The target was an MmcQ/YjbR family DNA-binding protein from Alphaproteobacteria. Its site spanned strands, helices and loops, and mixed aromatic and aliphatic side chains with charged ones, most of them basic.

Target sequence: MIKPEKLRAEALKLPHALERPHFDWASFRVDAQKGKIFATLPPHHEFSNVFLTPDEQRMLCAAEPRIFFPVPNKWGEKGATSIRLAACDLATLRSALVMSWRHAAPVQLHALLPGK

The binder was an antibody Fv with this starting sequence: VH: EVQLVESGGGLVQPGGSLRLSCAASGFSFEYYDMNWVRQAPGKGLEWVGEIEDYDGDYTTHYAESVKGRFTISRDDSKNSLYLQMNSLKTEDTAVYYCARGEPNFGVTSSYYGETYPWGQGTTVTVSS VL: DIVMTQTPLSLSVTPGQPASISCKSSQSLDYKGRVTFLNWVLQKPGQSPQRLIYEASNRVSGVPDRFSGSGSGTDFTLKISRVEAEDVGVYYCMQDRRGPTFGQGTKLEIK

Here is the predicted structure of the unmutated complex.
């Protein structure tokens, strides 16, 4: 089980991460030129969204269907994926956040991620 | 309050050009996909096209009937949406609405509990 | 690309009686068995369009419960259990899975 404070903390550890309001949700984005949102957190905090490729989404949803499911809108078709926080563990959360962060960050920033 | 106000409509000859504007207020314009929808006199609604937000790389999509002739753009710093219409045909005669699209980037359908605001429209007449 | 076909195109109803409108799509509007990209829109006389139903069956906030949507895949229905005078207008089904497209519209009139 991942509490919303823990999700915030893990998202903000990533390079150039910045929390910004997105309606009544929280969003986490890469604060850099051409940087994009890599995670969102709704106020009822049952899930967090990350933004993966369709291939990554298909893989994670197949491997861990209790944790991952597609966002139920057109963004889900593009790879946006929900993480069920009650079923998720910290290692899985970190891995998903890093996957999404890499898509949101300019390639020049990827070297800032710590090694495995 | 959410408002969308279209302007720039008018009378134009076939083959002419016209640029429509939509001024948005009362919401965070930068977080929404935006749409143009039109309605010919006595006819139904027809989607014209959309433009995605910054996180969607401002990608545009168009109905086949207007592709190559119409261009959608936006200026988030001015909360404004634009439709450039070239090579106009009599079939393009319609009321043109701007419409707020879905909230972008991972927000779920729970935000869809409200009506999507549409503007009041601006009339384009293409006639000889 | 997705063609939406409505029937009937016109409907004349006595106040207090039910009404039903059918919409068929040329492709499935279901995604992963979780979401259906089908909306119902009403344009009242002299007004801008407004959405009534999203995801096939969910009422937009403020829409009376006499409106109900149903269906999945390619076949969808909007029902009004008891038509009132304020329900007059043109009803459209709209898909928003791939570049939004609308049905032809169903004009609802009071007898």
């Amino acid at each position: 089980m991942i509490k919303p404070e823990k999700l915030r903390a893990e998202a903000l550890k990533l390079p150039h991460a910045l929390e910004r309001p997105h309606f009544d949700w929280a969003s986490f984005r890469v604060d850099a030129q051409k940087g994009k949102i890599f995670a969102t957190l709704p106020p009822h905090h049952e899930f967090s969204n990350v933004f993966l490729t369709p291939d990554e989404q298909r893989m994670l949803c197949a491997a861990e269907p209790r944790i991952f499911f597609p966002v139920p809108n057109k963004w889900g078709e593009k790879g946006a994926t929900s993480i069920r926080l009650a079923a998720c563990d910290l290692a899985t959360l970190r891995s998903a956040l890093v996957m999404s962060w890499r898509h949101a960050a300019p390639v020049q920033l990827h070297a800032l991620l710590p090694g495995k | 309050e959410v408002q969308l106000v279209e302007s720039g409509g008018g009378l134009v000859q076939p083959g002419g050009s016209l640029r429509l504007s939509c001024a948005a207020s009362g919401f965070s314009f930068e977080y929404y996909d935006m749409n143009w929808v039109r309605q010919a006199p006595g006819k139904g609604l027809e989607w014209v096209g959309e433009i995605e937000d910054y996180d969607g790389d401002y990608t545009t999509h168009y109905a086949e009937s207007v592709k190559g002739r119409f261009t959608i753009s936006r200026d988030d710093s001015k909360n404004s949406l634009y439709l450039q219409m070239n090579s106009l045909k009599t079939e393009d005669t319609a009321v043109y609405y701007c419409a707020r699209g879905e909230p972008n980037f991972g927000v779920t359908s729970s935000y869809y509990g409200e009506t999507y605001p549409w503007g009041q429209g601006t009339t384009v007449t293409v006639s000889s | 690309d997705i063609v939406m076909t409505q029937t009937p195109l016109s409907l004349s109803v006595t106040p207090g009686q039910p009404a039903s409108i059918s919409c068929k799509s040329s492709q499935s509007l279901d995604y992963k068995g979780r979401v259906t990209f089908l909306n119902w829109v009403l344009q009242k006389p002299g007004q801008s369009p407004q959405r009534l139903i999203y995801e096939a069956s969910n009422r937009v906030s403020g829409v009376p419960d006499r409106f109900s949507g149903s269906g999945s895949g390619t076949d969808f229905t909007l029902k009004i259990s008891r038509v009132e005078a304020e329900d007059v207008g043109v009803y459209y089904c709209m898909q928003d899975r791939r570049g939004p497209t609308f049905g032809q519209g169903t004009k609802l009139e009071i007898k």

All structures and binding effects described here were computed, and none was measured. Residues are numbered sequentially along each chain, and those marked heavy-chain or light-chain belong to the antibody. Each mutant was compared with the parent sequence, meaning the best design up to that point, and its edits were carried forward only where stated.

The first mutant carried heavy-chain Y54→E in CDR-H2, where the tyrosine lay against target G35 and K36 and hydrogen-bonded to the G35 backbone. The edit was predicted to be damaging. No reliable model of the complex emerged, but glutamate probably lacked the nonpolar surface to cover this loop.

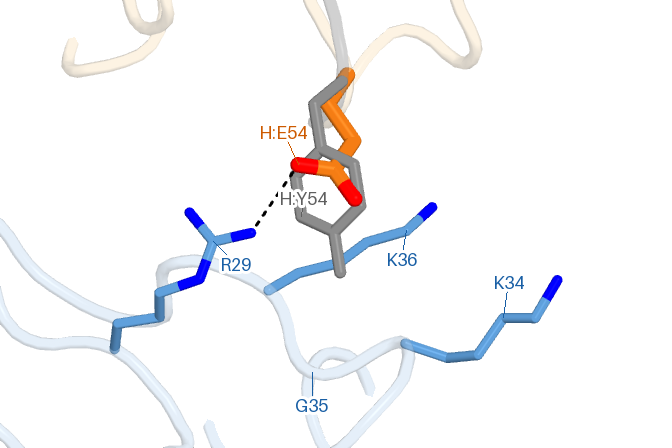
Heavy-chain Y54→E, with the old side chain in gray, the new one in orange, and target R29, K34, G35 and K36 in blue. Each close-up shows one of several predicted models, with close polar atoms joined by dashes; the discussion ignores those that don't recur across predictions.

Heavy-chain F105→Y + light-chain R97→W altered a CDR-H3 ring resting on target I37, F51 and W75 and a CDR-L3 arginine paired with target E77. The combination was predicted to be damaging, and its binding geometry was uncertain. Either a hydroxyl in a hydrophobic patch or the loss of the salt bridge could have been responsible.

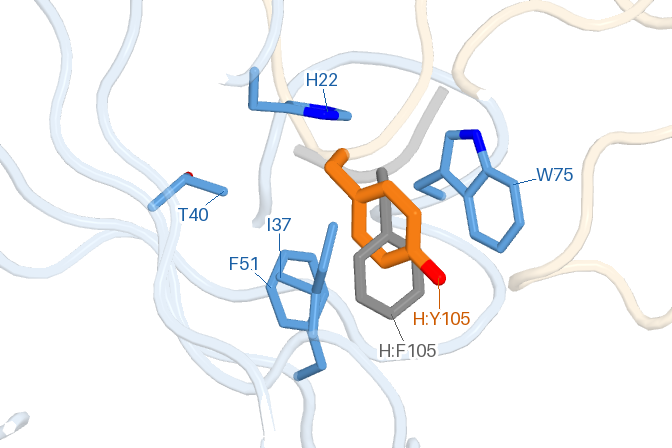
Heavy-chain F105→Y beside target H22, I37, T40, F51 and W75.

Heavy-chain E30→G removed a CDR-H1 salt bridge to target R20. It was predicted to be tolerated, with no clear change. Glycine made no steady contact, and heavy-chain T108 left target W25, suggesting that neither interaction contributed much.

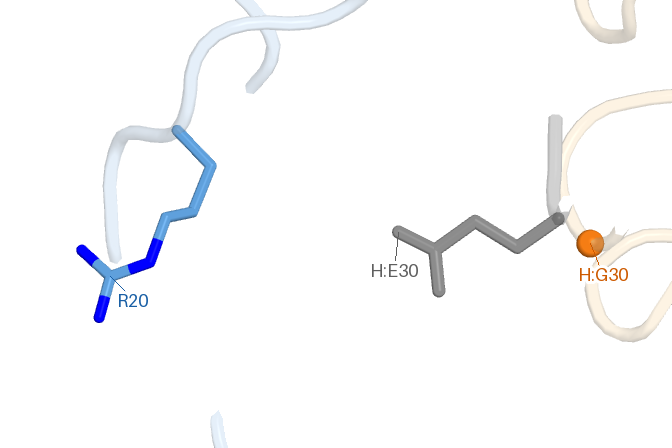
Heavy-chain E30→G and target R20.

Heavy-chain Y54→L put an aliphatic residue in place of the ring covering target G35 and K36. In the prediction, the exchange was tolerated. Leucine gave up the hydrogen bond but still met K36, which implied that nonpolar contact mattered more than the hydroxyl.

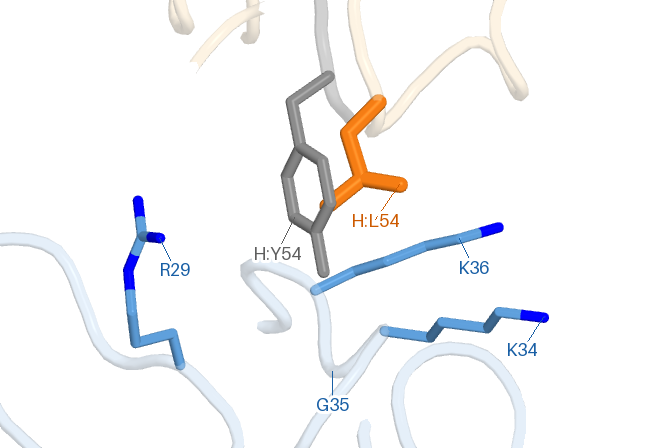
Heavy-chain Y54→L near target R29, K34, G35 and K36.

In heavy-chain D57→Y + G106→Q, the original CDR-H2 aspartate formed a salt bridge with target K36, and the CDR-H3 glycine hydrogen-bonded through its backbone to target N49. This mutant was predicted to be damaging and could not be placed with confidence. Lost charge pairing and crowding at the glycine were both plausible causes.

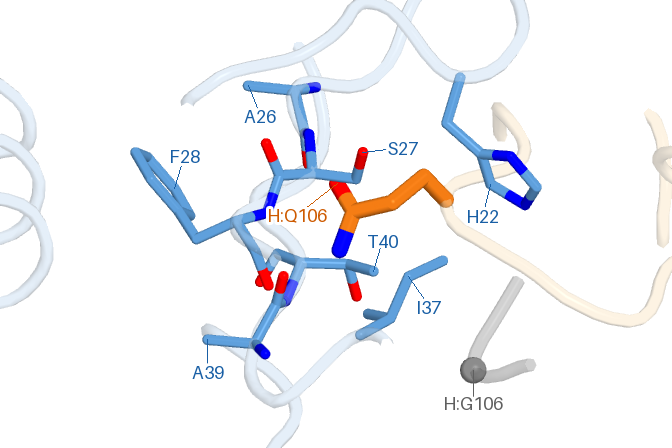
Heavy-chain G106→Q laid onto the earlier design's pose, near target H22, S27, I37 and T40.

Heavy-chain N104→Y + Y111→F changed two CDR-H3 residues. The asparagine touched target W75 and made a backbone hydrogen bond to target H22, while the tyrosine leaned on target F23. A damaging effect was predicted. Without a dependable structure, the cause remained unexplained.

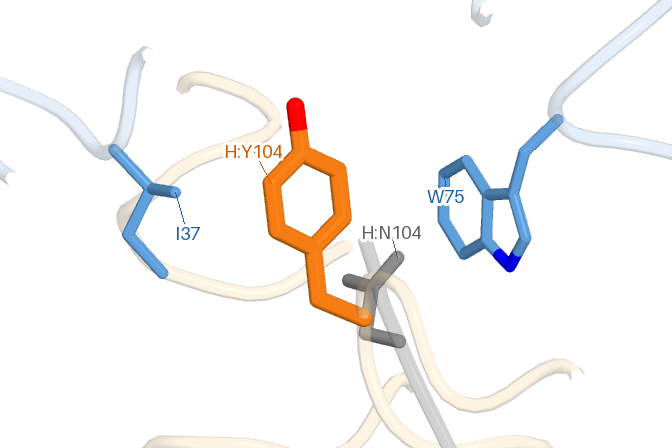
Heavy-chain N104→Y with target I37 and W75.

Heavy-chain D33→K + D55→N reversed a CDR-H1 charge paired with target K74 and neutralized a CDR-H2 charge paired with target R29. The latter aspartate also touched target I37 and hydrogen-bonded to its backbone. The edits were predicted to be damaging. The geometry was unresolved, though a lysine facing K74 would be expected to repel it.

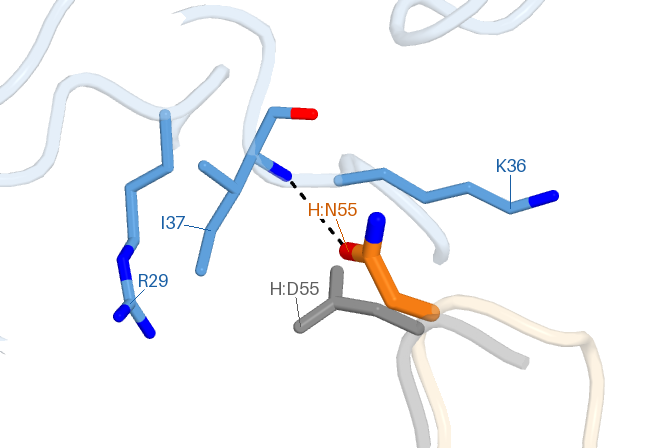
Heavy-chain D55→N beside target R29, K36 and I37.

Heavy-chain F105→P replaced the ring that sat on target I37, F51 and W75. It was predicted to be advantageous and entered the parent sequence. Proline kept those partners and added target H22. Its compact ring may have stiffened CDR-H3 while preserving nonpolar contact.

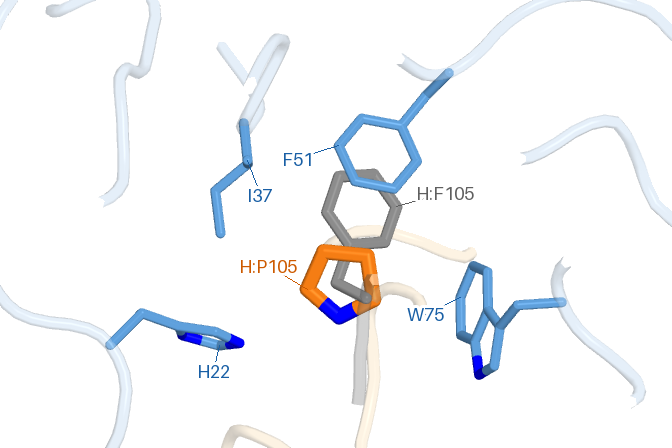
Heavy-chain F105→P among target H22, I37, F51 and W75.

Next came heavy-chain N104→F + T108→D. The asparagine now hydrogen-bonded to target H22 and W75 and rested against the latter, and the threonine touched target W25. Predicted to be advantageous, both edits were retained. The antibody shifted, with phenylalanine settling against target I37, T40, F51 and W75 and aspartate only grazing target P43. Heavy-chain Y31, Y32 and P103 left target F23, Y31 reaching target W25 instead, while heavy-chain E30 and E50 gained salt bridges to target R20 and K74. Fuller coverage of the hydrophobic patch was a likely benefit, although neither edit was tested alone.

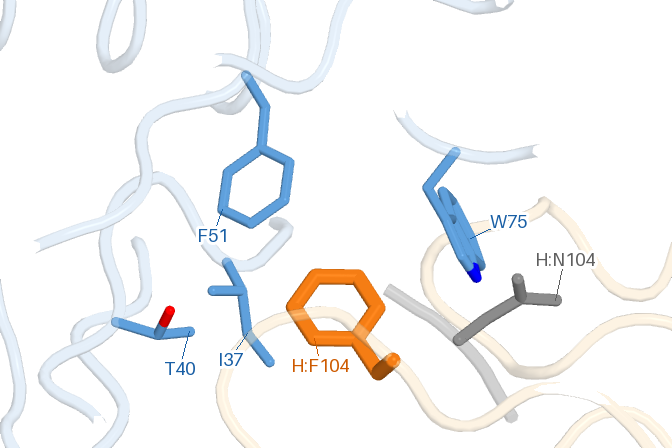
Heavy-chain N104→F with target I37, T40, F51 and W75.

Heavy-chain D53→T changed a CDR-H2 aspartate lying against target W75. The edit was predicted to be advantageous and was kept. Threonine scarcely reached W75, so added contact did not explain the result. Removing a charge beside the indole may have eased its burial.

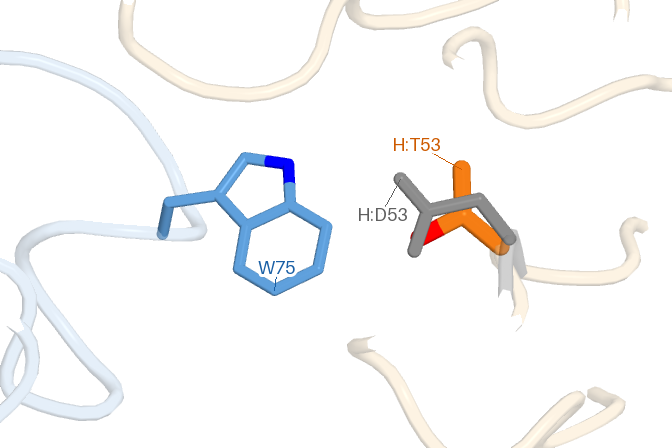
Heavy-chain D53→T next to target W75.

Heavy-chain G106→Y + light-chain F37→L involved a glycine that skimmed target W25, T40, P42, P43 and N49 and a CDR-L1 ring that touched target N73. The pair was predicted to be severely damaging. Tyrosine met target W25, V71, P72 and N73, but the antibody moved, heavy-chain F104 lost target I37, and leucine found no stable partner. Bulk at the glycine may have displaced the loop, though the missing light-chain ring could also have mattered.

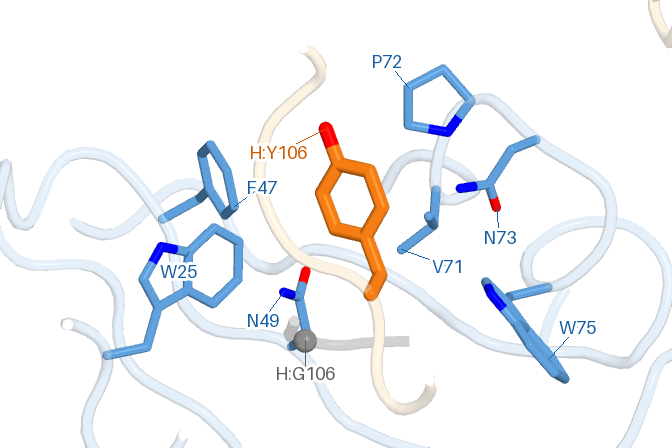
Heavy-chain G106→Y near target W25, V71, P72 and N73, with the old binder laid onto the new pose.

Heavy-chain D55→N + F104→M altered the aspartate bonded to the target I37 backbone and the ring covering target I37, T40, F51 and W75. The predicted effect was strongly damaging. Asparagine kept the hydrogen bond and added target K36, methionine lost only T40, and CDR-H1 gained contacts. These modest changes did not explain so large a penalty, although a flexible methionine might have filled the patch less well than a flat ring.

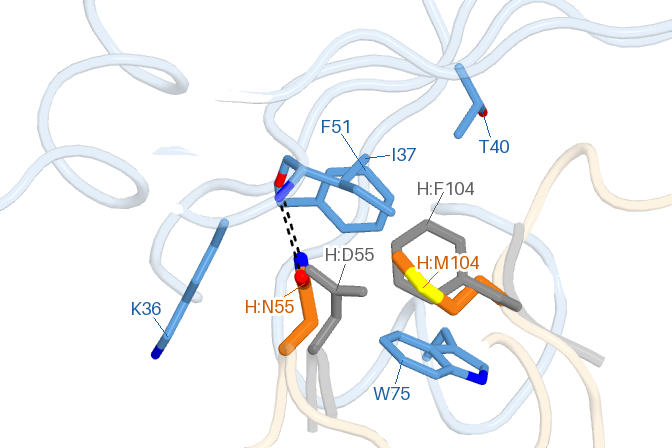
Heavy-chain D55→N + F104→M with target K36, I37, T40, F51 and W75.

Light-chain Y31→W + F37→Y exchanged two CDR-L1 aromatics, the first touching target P70 and P72 and the second target N73. This mutant was predicted to be advantageous and became the parent sequence. Tryptophan spread over target P70, G76 and E77. Tyrosine contacted target N73, K74 and E77 and hydrogen-bonded to the N73 and K74 backbone. Elsewhere, heavy-chain D33 lost its salt bridge to target K74, and heavy-chain D108 drew away from the like charge of target D24. Broader packing and the added hydroxyl probably helped, but their shares could not be separated.

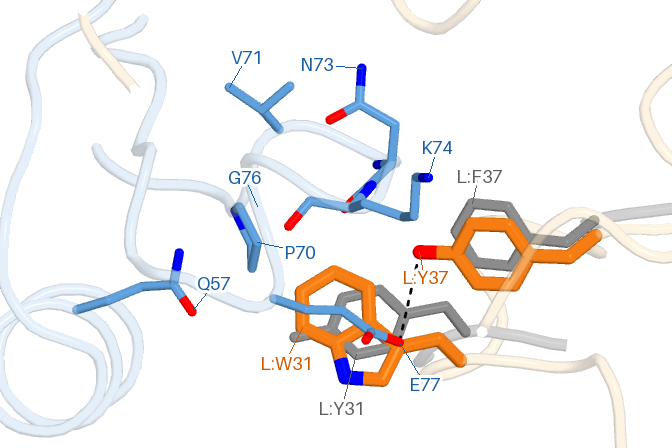
Light-chain Y31→W + F37→Y near target P70, N73, K74, G76 and E77, with the old binder laid onto the new pose.

Heavy-chain Y111→R replaced a tyrosine that by then had no persistent contact with the target. It was predicted to be tolerated, without gain. Arginine formed a salt bridge with target D24, but heavy-chain D108 also came near that carboxylate, perhaps cancelling the benefit.

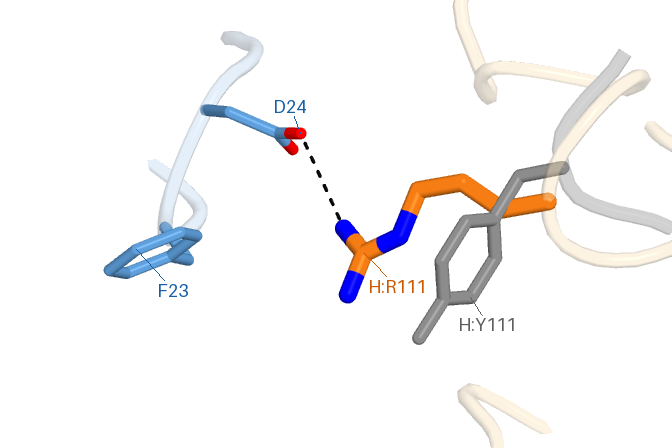
Heavy-chain Y111→R beside target F23 and D24.

With heavy-chain Y54→Q, an amide replaced the ring that lay along target K34, G35 and K36 and bonded to the G35 backbone. The change was predicted to be damaging. Glutamine only brushed target R29 and G35, although heavy-chain D55 regained its salt bridge to R29. Together with the glutamate and leucine mutants, this suggested a need for nonpolar bulk.

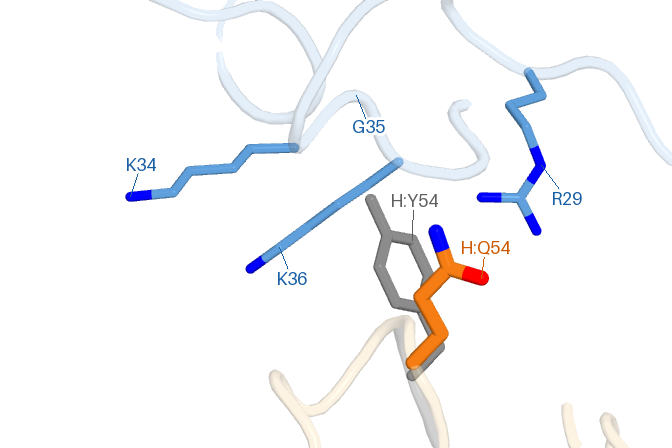
Heavy-chain Y54→Q with target R29, K34, G35 and K36.

Heavy-chain D57→S substituted a hydroxyl for the carboxylate paired with target K36. It was predicted to be damaging. Serine still hydrogen-bonded to the lysine, so the charge itself appeared to matter.

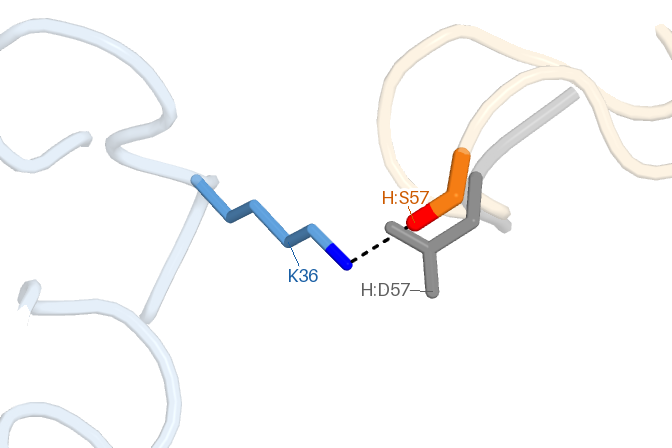
Heavy-chain D57→S and target K36.

Heavy-chain F104→V + V107→L shrank the residue on target I37, T40, F51 and W75 and enlarged the one on target W25. Together the edits were predicted to be damaging. Leucine kept W25, but valine reached only F51 and W75. The lost coverage probably outweighed a new salt bridge from heavy-chain D55 to target R29 and a backbone hydrogen bond from light-chain D96 to target K74.

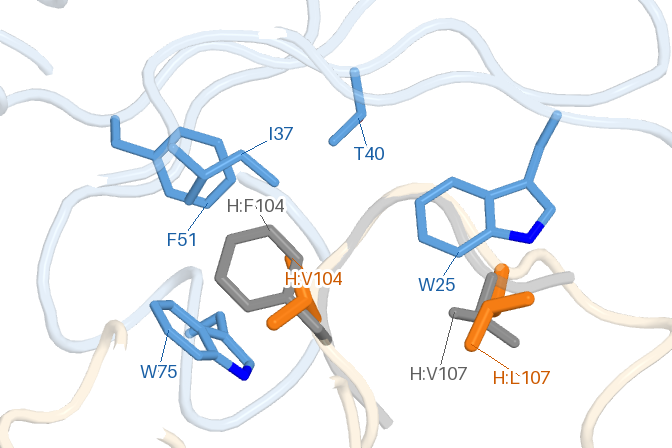
Heavy-chain F104→V + V107→L among target W25, I37, T40, F51 and W75.

The best design overall combined heavy-chain D53→T + N104→F + F105→P + T108→D with light-chain Y31→W + F37→Y. It was predicted to be far better than the start, and its interface was modelled with confidence.

Final sequence: VH: EVQLVESGGGLVQPGGSLRLSCAASGFSFEYYDMNWVRQAPGKGLEWVGEIETYDGDYTTHYAESVKGRFTISRDDSKNSLYLQMNSLKTEDTAVYYCARGEPFPGVDSSYYGETYPWGQGTTVTVSS VL: DIVMTQTPLSLSVTPGQPASISCKSSQSLDWKGRVTYLNWVLQKPGQSPQRLIYEASNRVSGVPDRFSGSGSGTDFTLKISRVEAEDVGVYYCMQDRRGPTFGQGTKLEIK

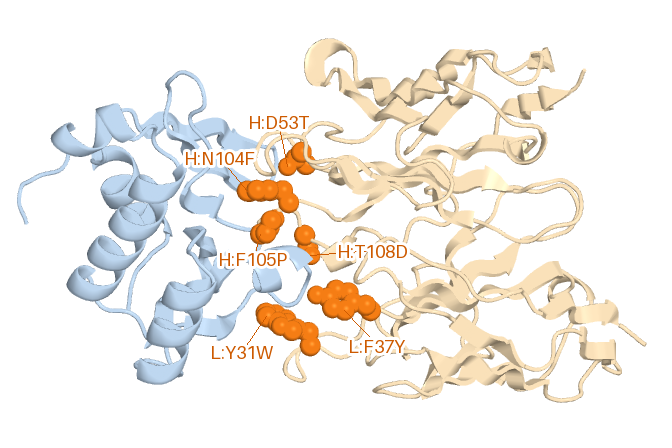
The whole final complex, with the target in pale blue, the binder in pale orange, and side chains that differ from the start as orange spheres.

Against this target, the predictions favored a hydrophobic center, with heavy-chain F104 and P105 together covering target I37, T40, F51 and W75 and an uncharged threonine nearby at heavy-chain position 53. They favored tyrosine or leucine at heavy-chain position 54 and a negative charge at 57, both facing target K36. Light-chain W31 and Y37, as a pair, suited the target stretch from P70 to E77, offering broad rings and a hydroxyl for its backbone. Salt bridges from heavy-chain E50 and E52 and light-chain R97 to target K74, K78 and E77, respectively, completed the modelled interface, though none was tested alone. Those made from heavy-chain positions 30 and 111 seemed to matter little.

The predictions disfavored glutamate or glutamine at heavy-chain position 54 and serine at 57. On the less certain evidence of paired edits, they also argued against replacing heavy-chain F104 with a smaller or more flexible residue, enlarging heavy-chain G106, neutralizing heavy-chain D55, or removing the ring at light-chain position 37.